# Tuning a minibinder against a PAS domain S-box protein

The target is a PAS domain S-box protein from Comamonadaceae; the chain shown may be one domain of it.

Target sequence: MRMPAYTEAAGWDLYRAIVEQSQEAIIFADREGLIRLWNRGAEVLFGYEAASMLGRNLEVIVPEKFRRAHNEGFRKAVSAGQTRHEGRVLTTRACHKYGSRLYVDLSFGLLKDASGTVMGAYAIGRDATARYMEQTALRLRAEGHTG

Starting binder, the first current lead: MEEVDVEKVVEFLLEAKNNNPEFSERFSKFVPGGKKPINLERAFYEADGFNSDDFYEGFFFFLFRLHDELELAFGDEEIADKIVEKFTDRVYDQ

Structure prediction before any mutation:
Amino acid sequence: MRMPAYTEAAGWDLYRAIVEQSQEAIIFADREGLIRLWNRGAEVLFGYEAASMLGRNLEVIVPEKFRRAHNEGFRKAVSAGQTRHEGRVLTTRACHKYGSRLYVDLSFGLLKDASGTVMGAYAIGRDATARYMEQTALRLRAEGHTG
Amino acid sequence: MEEVDVEKVVEFLLEAKNNNPEFSERFSKFVPGGKKPINLERAFYEADGFNSDDFYEGFFFFLFRLHDELELAFGDEEIADKIVEKFTDRVYDQ
Repeated sequence: MRMPAYTEAAGWDLYRAIVEQSQEAIIFADREGLIRLWNRGAEVLFGYEAASMLGRNLEVIVPEKFRRAHNEGFRKAVSAGQTRHEGRVLTTRACHKYGSRLYVDLSFGLLKDASGTVMGAYAIGRDATARYMEQTALRLRAEGHTG
Repeated sequence: MEEVDVEKVVEFLLEAKNNNPEFSERFSKFVPGGKKPINLERAFYEADGFNSDDFYEGFFFFLFRLHDELELAFGDEEIADKIVEKFTDRVYDQ
């Protein structure tokens, strides 16, 4: 057991506190896509409380029309043990609990155990809806669309 | 009374998916029955290519941008929904 500058218990509480208090959404889904971590930032961003999301499939926040593509991409990444999205921030589409359209900037990663076996995927993200909508409006204005 | 031919739009999109360089080179095209052209360049950049083995890993990111473009082109979310749903089925059932 390694002894840090403060006790291991104090260090564990620090990691938990940082994750829970982060303004960024922090989510972890296991190999089957079931949510096992849903921090305060995720509650604020998506409108779902952690208690209602733990154990549910991540697809709940994906619009139904895109779920097949999302789930196949997730399955491929987990199966391959790697994802081309790692190390990148990607804009994605999601649904708020109350049905509004969300665009979210996410960083993805696969979490692996000591043997290299994939435990699941994590995502860290923030609301990009206003930015995405502004960029769309600017593009339409530049293209002469006034509708 | 204009009627959107969803199947024709899907065939158009499938042709674009199957290695059409004009589509991937920042080209805007009218889809059948659309009121404005669609721009797939943004969708391609986020999907990291249309025709790679990685296409399926990035397909979700391509699809929601395609849906955004179709919604604008037809002014109708339901039409965009139908097109995207049918296109998705065709991509996976090929």

All the structures and outcomes below were computed with a structure prediction model; none was measured in an experiment.

## 1. Positions 77 and 81

Two replacements on the binder's helix 4 were made together: E to T at position 77 and D to L at position 81. Once both were considered, binding to the target was expected to decrease relative to the current lead, which stayed in place. In the lead, E77 formed salt bridges with target K65 and R101, and D81 paired with K65 while packing against it. T77 kept only a faint touch on R101, and L81 packed on K65 without a charge to offer it. A new salt bridge from the binder's E85 to K65 did not make up the difference. The likely reason is lost charge pairing with a basic patch, though the two losses cannot be separated.

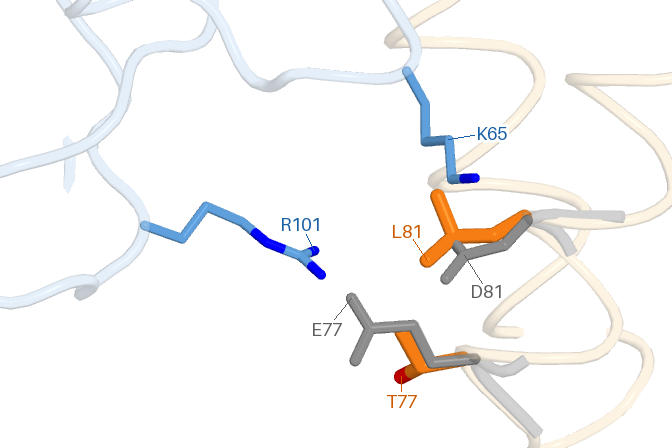
The E77T and D81L replacements beside target K65 and R101, with the old side chains in gray, the new ones in orange and the target's residues in blue. Throughout, dashed lines are the polar contacts of just the one model drawn; some don't hold up in repeat predictions, and the text doesn't count them.

## 2. Positions 58 and 64

Next came G to V at position 58 and F to V at position 64, both on helix 3. With this pair adopted, the binder was predicted to bind the target more tightly, and it became the current lead. G58 had barely met target H85, whereas V58 packed on R84. At position 64 the change looked like a loss: F64 had packed on F66, T91, T92, R93 and Y103, and V64 kept only F66 and R93. The contacts therefore don't plainly explain the gain. Added nonpolar surface at position 58 may have contributed, but the pair was tested only as a unit.

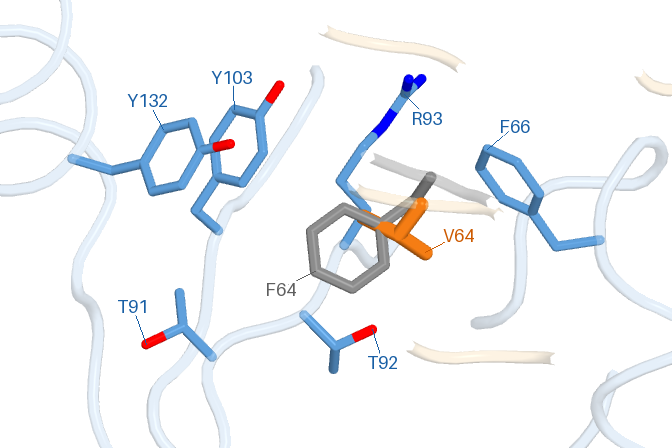
The F64V replacement, drawn with target F66, T91, T92, R93, Y103 and Y132.

## 3. Positions 46 and 72

This round paired E to K at position 46, on helix 2, with L to R at position 72, on helix 3. Annotation for the binder: the pair was predicted to make it bind the target no differently, so the lead was kept. E46 had only grazed target R88, and K46 found no steady partner. L72 had packed on L140; R72 still did, but now sat near R139, a like charge. The retained packing on L140 may have offset that repulsion.

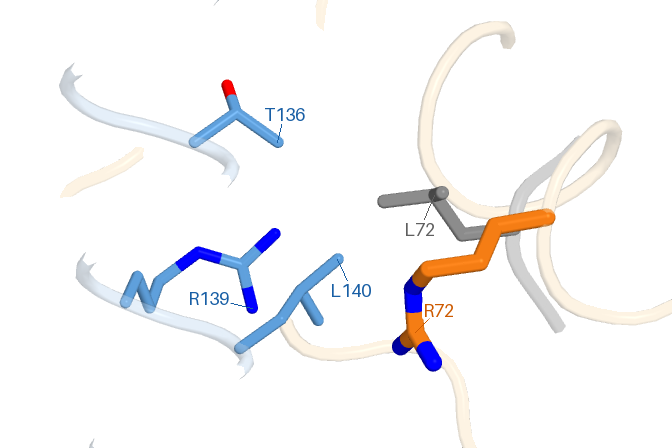
The L72R replacement, drawn with target T136, R139 and L140.

## 4. Positions 48 and 58

The replacements were D to W at position 48, in a loop, and V to S at position 58, on helix 3. The double substitution was predicted to be neutral with respect to affinity for the target, and the lead did not change. D48 had packed on target R84 and formed a salt bridge with it; W48 held no steady contact. V58 had also packed on R84, while S58 only brushed R84 and H85. Two contacts to R84 thus disappeared at little predicted cost, perhaps because the binder's D54 and E57 also reach this stretch of the target.

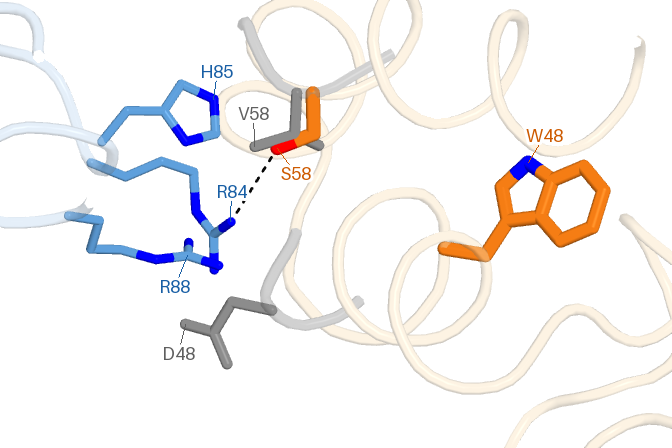
The V58S and D48W replacements, drawn with target R84, H85 and R88.

## 5. Positions 56, 58 and 64

Three helix 3 replacements were combined: Y to K at position 56, V to S at position 58 and V to F at position 64. The binder's affinity following this trio, with the current lead as reference, was predicted to be maintained, and the lead stayed. K56 made the same light touches as Y56 on target A69, E72 and G73, adding K76. S58 lost the packing on R84. F64 regained T91, T92 and Y103 alongside F66 and R93, yet this brought no predicted advantage. Wider aromatic contact at position 64 may have been balanced by losses elsewhere, including the binder's F60 on T92 and D68 on Y132.

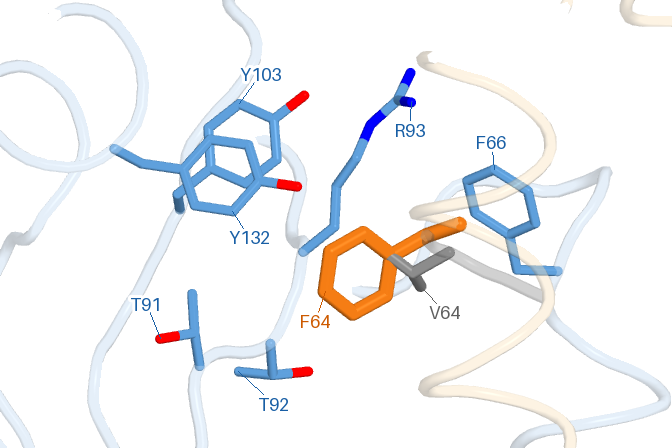
The V64F replacement, drawn with target F66, T91, T92, R93, Y103 and Y132.

## 6. Positions 57, 63 and 81

E to Q at position 57 and L to E at position 63, both on helix 3, joined D to H at position 81 on helix 4. Once the triple variant was considered, binding was expected to decrease relative to the current lead, and it was set aside. E57 had hydrogen-bonded to target T83 and to the backbone of R84, and its own backbone had bonded to H85. Q57 turned to K76, A77 and the backbone of Q82 instead. E63 still packed on F66, but with a charged group in place of a nonpolar one. H81 packed on K65 without the salt bridge D81 had made. Each change plausibly hurt, and none can be singled out.

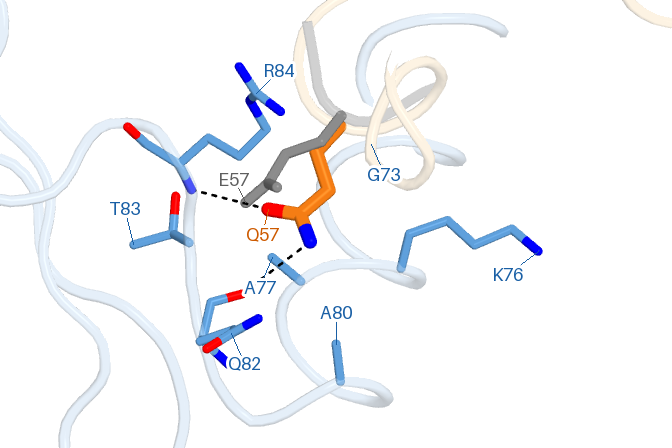
The E57Q replacement, drawn with target G73, K76, A77, A80, Q82, T83 and R84.

## 7. Positions 42 and 46

Helix 2 took both replacements here, R to D at position 42 and E to K at position 46. With them adopted, the binder was predicted to bind the target as before, and the lead stood. R42 had no steady target contact in this lead, and neither did D42. E46 had just grazed target R88, and K46 lost even that. Reversing two charges probably mattered little because neither side chain was engaged with the target.

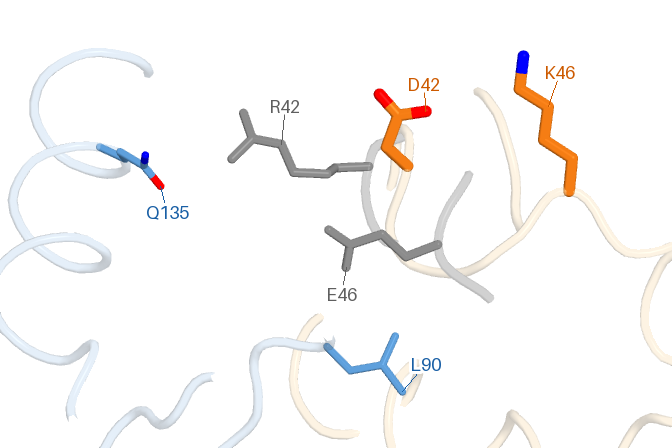
The R42D and E46K replacements, drawn with target L90 and Q135.

## 8. Positions 46 and 57

The pair was E to Q at position 46, on helix 2, and E to L at position 57, on helix 3. Annotation for the binder: these replacements were predicted to make it bind the target worse, and the lead was retained. Q46 had no steady contact, replacing a glutamate that had barely had one. L57 lost the hydrogen bonds to target T83, R84 and H85 and only skimmed G73, T83 and H85. A nonpolar side chain cannot replace glutamate's polar contacts, so position 57 is the likelier source of the loss, though the pair does not prove it.

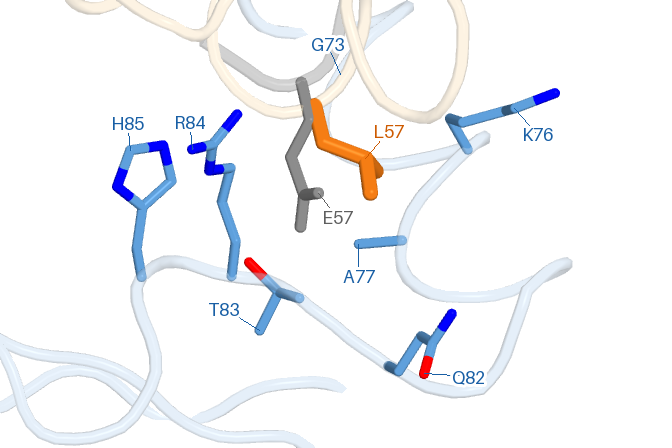
The E57L replacement, drawn with target G73, K76, A77, Q82, T83, R84 and H85.

## 9. Positions 57 and 71

Helix 3 then carried E to R at position 57 and E to K at position 71. This double substitution was predicted to reduce affinity for the target, so it was not carried forward. R57 gave up the T83, R84 and H85 contacts and packed on target K76, A77 and A80. K71 replaced a salt bridge to R101 with a like charge beside it, and the binder's D68 lost its own salt bridge to R101. Putting positive charge near basic target residues probably contributed at both sites.

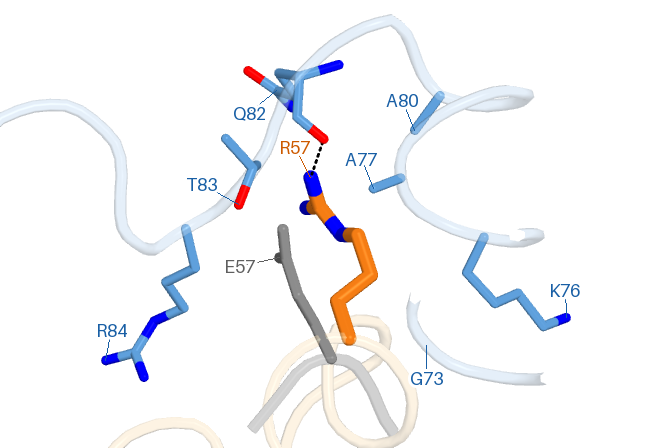
The E57R replacement, drawn with target G73, K76, A77, A80, Q82, T83 and R84.

## 10. Positions 63 and 89

L to G at position 63, on helix 3, was paired with D to Q at position 89, on helix 4. The binder's affinity following the two, with the current lead as reference, was predicted to decrease by a large margin, and the lead was kept. L63 had packed on target F66; G63, with no side chain to offer, barely reached it. D89 had formed a salt bridge with R68, and uncharged Q89 had no steady contact. The binder's V84 also lost its packing on F66. A cavity beside F66 is a plausible main cause, but the lost salt bridge may have added to it.

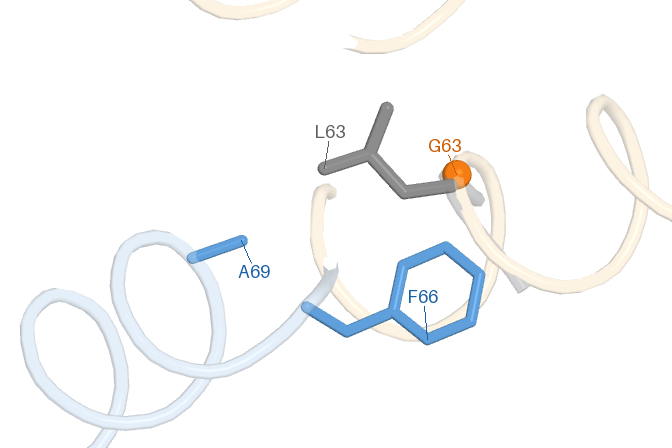
The L63G replacement, drawn with target F66 and A69.

## 11. Positions 57, 60 and 92

The replacements were E to K at position 57 and F to S at position 60, on helix 3, plus Y to W at position 92, on helix 4. Once all three were considered, binding was expected to decrease relative to the current lead, which remained. K57 packed on target K76, A77 and T83 and bonded to the backbone of Q82, losing the bonds to R84 and H85. F60 had packed on V62, F66, A69, H70 and T92; small, polar S60 kept only A69 and H70. W92 held R68 and E72 but exchanged A69 for K76. The lost nonpolar surface at position 60 probably hurt, with an unknown share from the others.

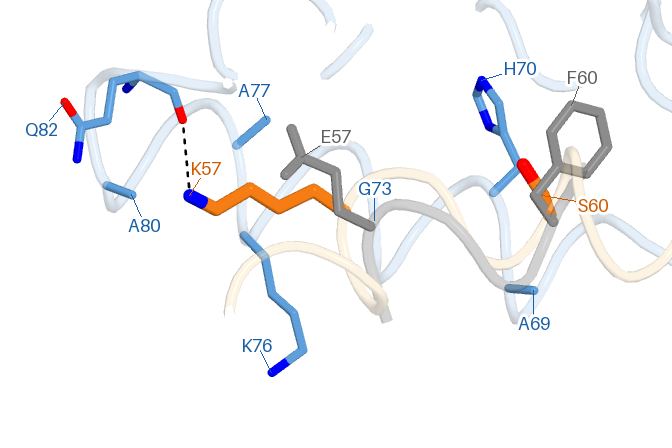
The E57K and F60S replacements, drawn with target A69, H70, G73, K76, A77, A80 and Q82.

## 12. Positions 36, 64 and 92

K to V at position 36, in a loop, V to T at position 64, on helix 3, and Y to F at position 92, on helix 4, were tried together. With the trio adopted, the binder was predicted to bind the target as before, and the lead was unchanged. V36 gained a faint touch on target E143. T64 packed on F66 and R93 just as V64 had, and F92 kept Y92's packing on R68, A69 and E72. The tyrosine's hydroxyl seems dispensable here, since the aromatic ring kept every contact.

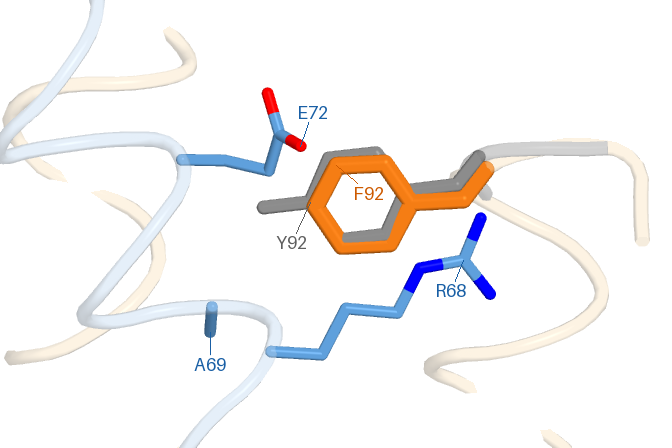
The Y92F replacement, drawn with target R68, A69 and E72.

## 13. Positions 57 and 69

Both replacements fell on helix 3: E to T at position 57 and E to W at position 69. Annotation for the binder: the pair was predicted to make it bind the target worse, and the lead held. T57 lost the T83, R84 and H85 contacts and packed on target K76 alone. E69 had formed a salt bridge with R139, while W69 found no steady contact. New packing by the binder's I38 on R139 and L140 did not compensate. Two lost sets of polar contacts fit the result, without showing which mattered more.

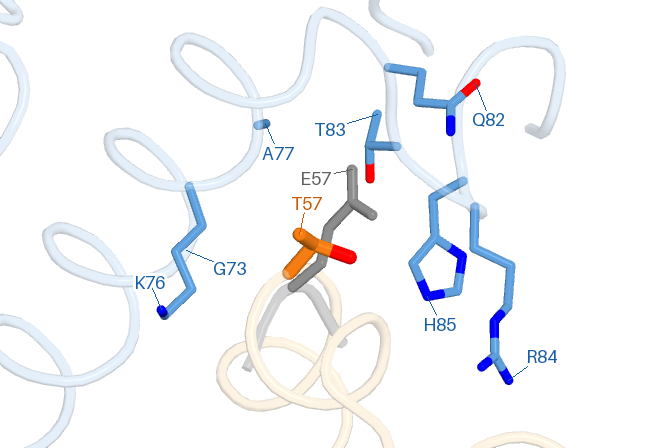
The E57T replacement, drawn with target G73, K76, A77, Q82, T83, R84 and H85.

## 14. Positions 56, 63 and 72

Helix 3 received Y to D at position 56, L to I at position 63 and L to E at position 72. The triple substitution was predicted to enhance affinity for the target, and it became the current lead. D56 barely touched target K76, having replaced light touches on A69, E72 and G73. I63 packed on A69 as well as F66, and E72 still packed on L140. The binder's R65 also gained a hydrogen bond to the backbone of T91. Fuller nonpolar contact at position 63 may have helped, but nothing isolates it from the other two.

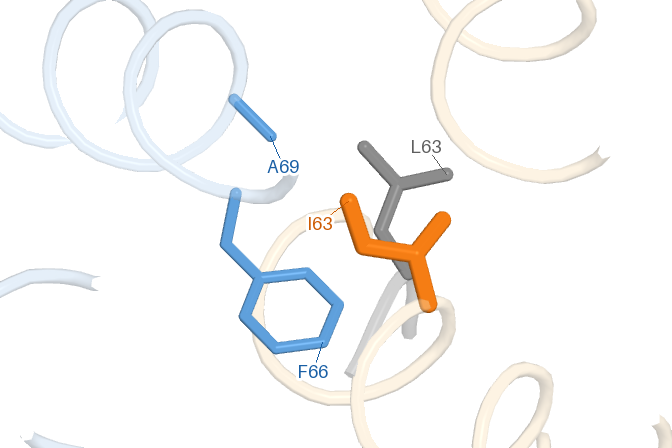
The L63I replacement, drawn with target F66 and A69.

## 15. Positions 42, 46 and 61

R to V at position 42 and E to H at position 46, on helix 2, were joined by F to E at position 61, on helix 3. The binder's affinity following this trio, with the current lead as reference, was predicted to decrease, so the lead was kept. In this lead R42 formed a salt bridge with target E143, and E46 formed one with R139; V42 and H46 had no steady contact. F61 had packed on H85, L90, T92 and F108, and E61 kept only L90. Placing a charge in a largely nonpolar pocket is a likely cause, alongside the lost salt bridges.

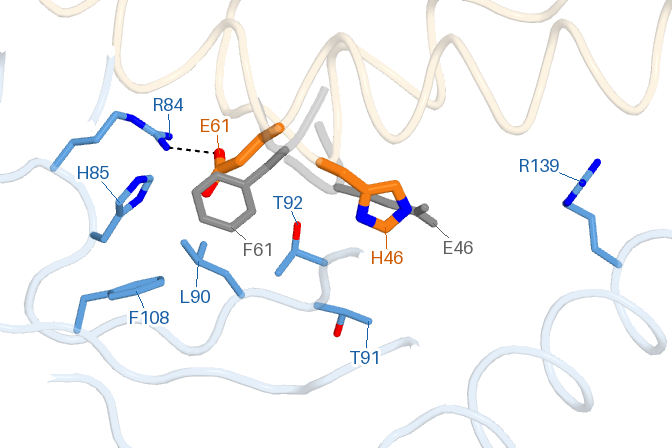
The F61E and E46H replacements, drawn with target R84, H85, L90, T91, T92, F108 and R139.

## 16. Positions 42 and 46

Helix 2 was changed again, with R to E at position 42 and E to Y at position 46. Once this pair was considered, binding was expected to decrease relative to the current lead, which was kept. E42 had no steady contact, losing the salt bridge to target E143. Y46 packed on L90 but gave up the salt bridge to R139. The binder's D68 gained a salt bridge to R101, while D48 lost one to R88. The losses of charge pairing probably outweighed the gains.

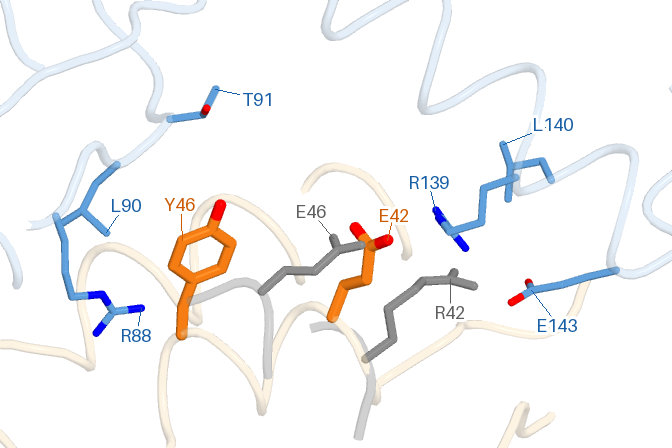
The R42E and E46Y replacements, drawn with target R88, L90, T91, R139, L140 and E143.

The best design overall was therefore the lead from round 14, which carries D56, V58, I63, V64 and E72. It was predicted to bind better than the starting binder.

Final binder: MEEVDVEKVVEFLLEAKNNNPEFSERFSKFVPGGKKPINLERAFYEADGFNSDDFDEVFFFFIVRLHDELEEAFGDEEIADKIVEKFTDRVYDQ

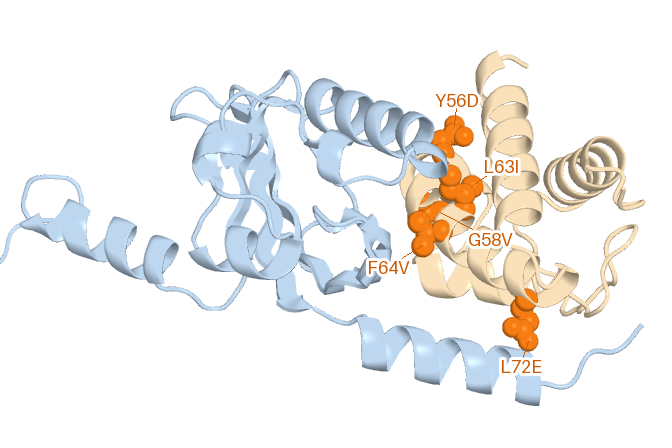
The whole final complex, with the target in pale blue, the binder in pale orange and the side chains that differ from the start as orange spheres.

## What this target wants from a binder

The predictions favor a nonpolar face on helix 3 set against target F66, A69, L90, T92 and F108. Positions 60 and 61 appear to want phenylalanine, since serine and glutamate there came with losses. Position 63 favors leucine or isoleucine; glycine belonged to the worst pair. Position 64 is more forgiving, with valine, threonine and phenylalanine all appearing in variants of similar predicted strength.

Around that face, acidic side chains suit the target's many basic residues: E77 and D81 toward K65, E71 toward R101, and D89 toward R68. Replacements at these positions all sat in weaker variants, though never alone. Glutamate at position 57 has the most repeated support: Q, L, R, K and T all accompanied a predicted loss, always with other changes. Position 92 keeps its contacts with either tyrosine or phenylalanine.

Context matters on helix 2. Changes at positions 42 and 46 cost little when those residues were idle, but accompanied losses once R42 paired with E143 and E46 with R139. Position 72 accepted arginine and glutamate, both of which still packed on L140, and position 58 tolerated serine.

What to avoid, on these predictions, is polar or missing side chains in the nonpolar face, and neutral or positive replacements where an acid meets a basic target residue.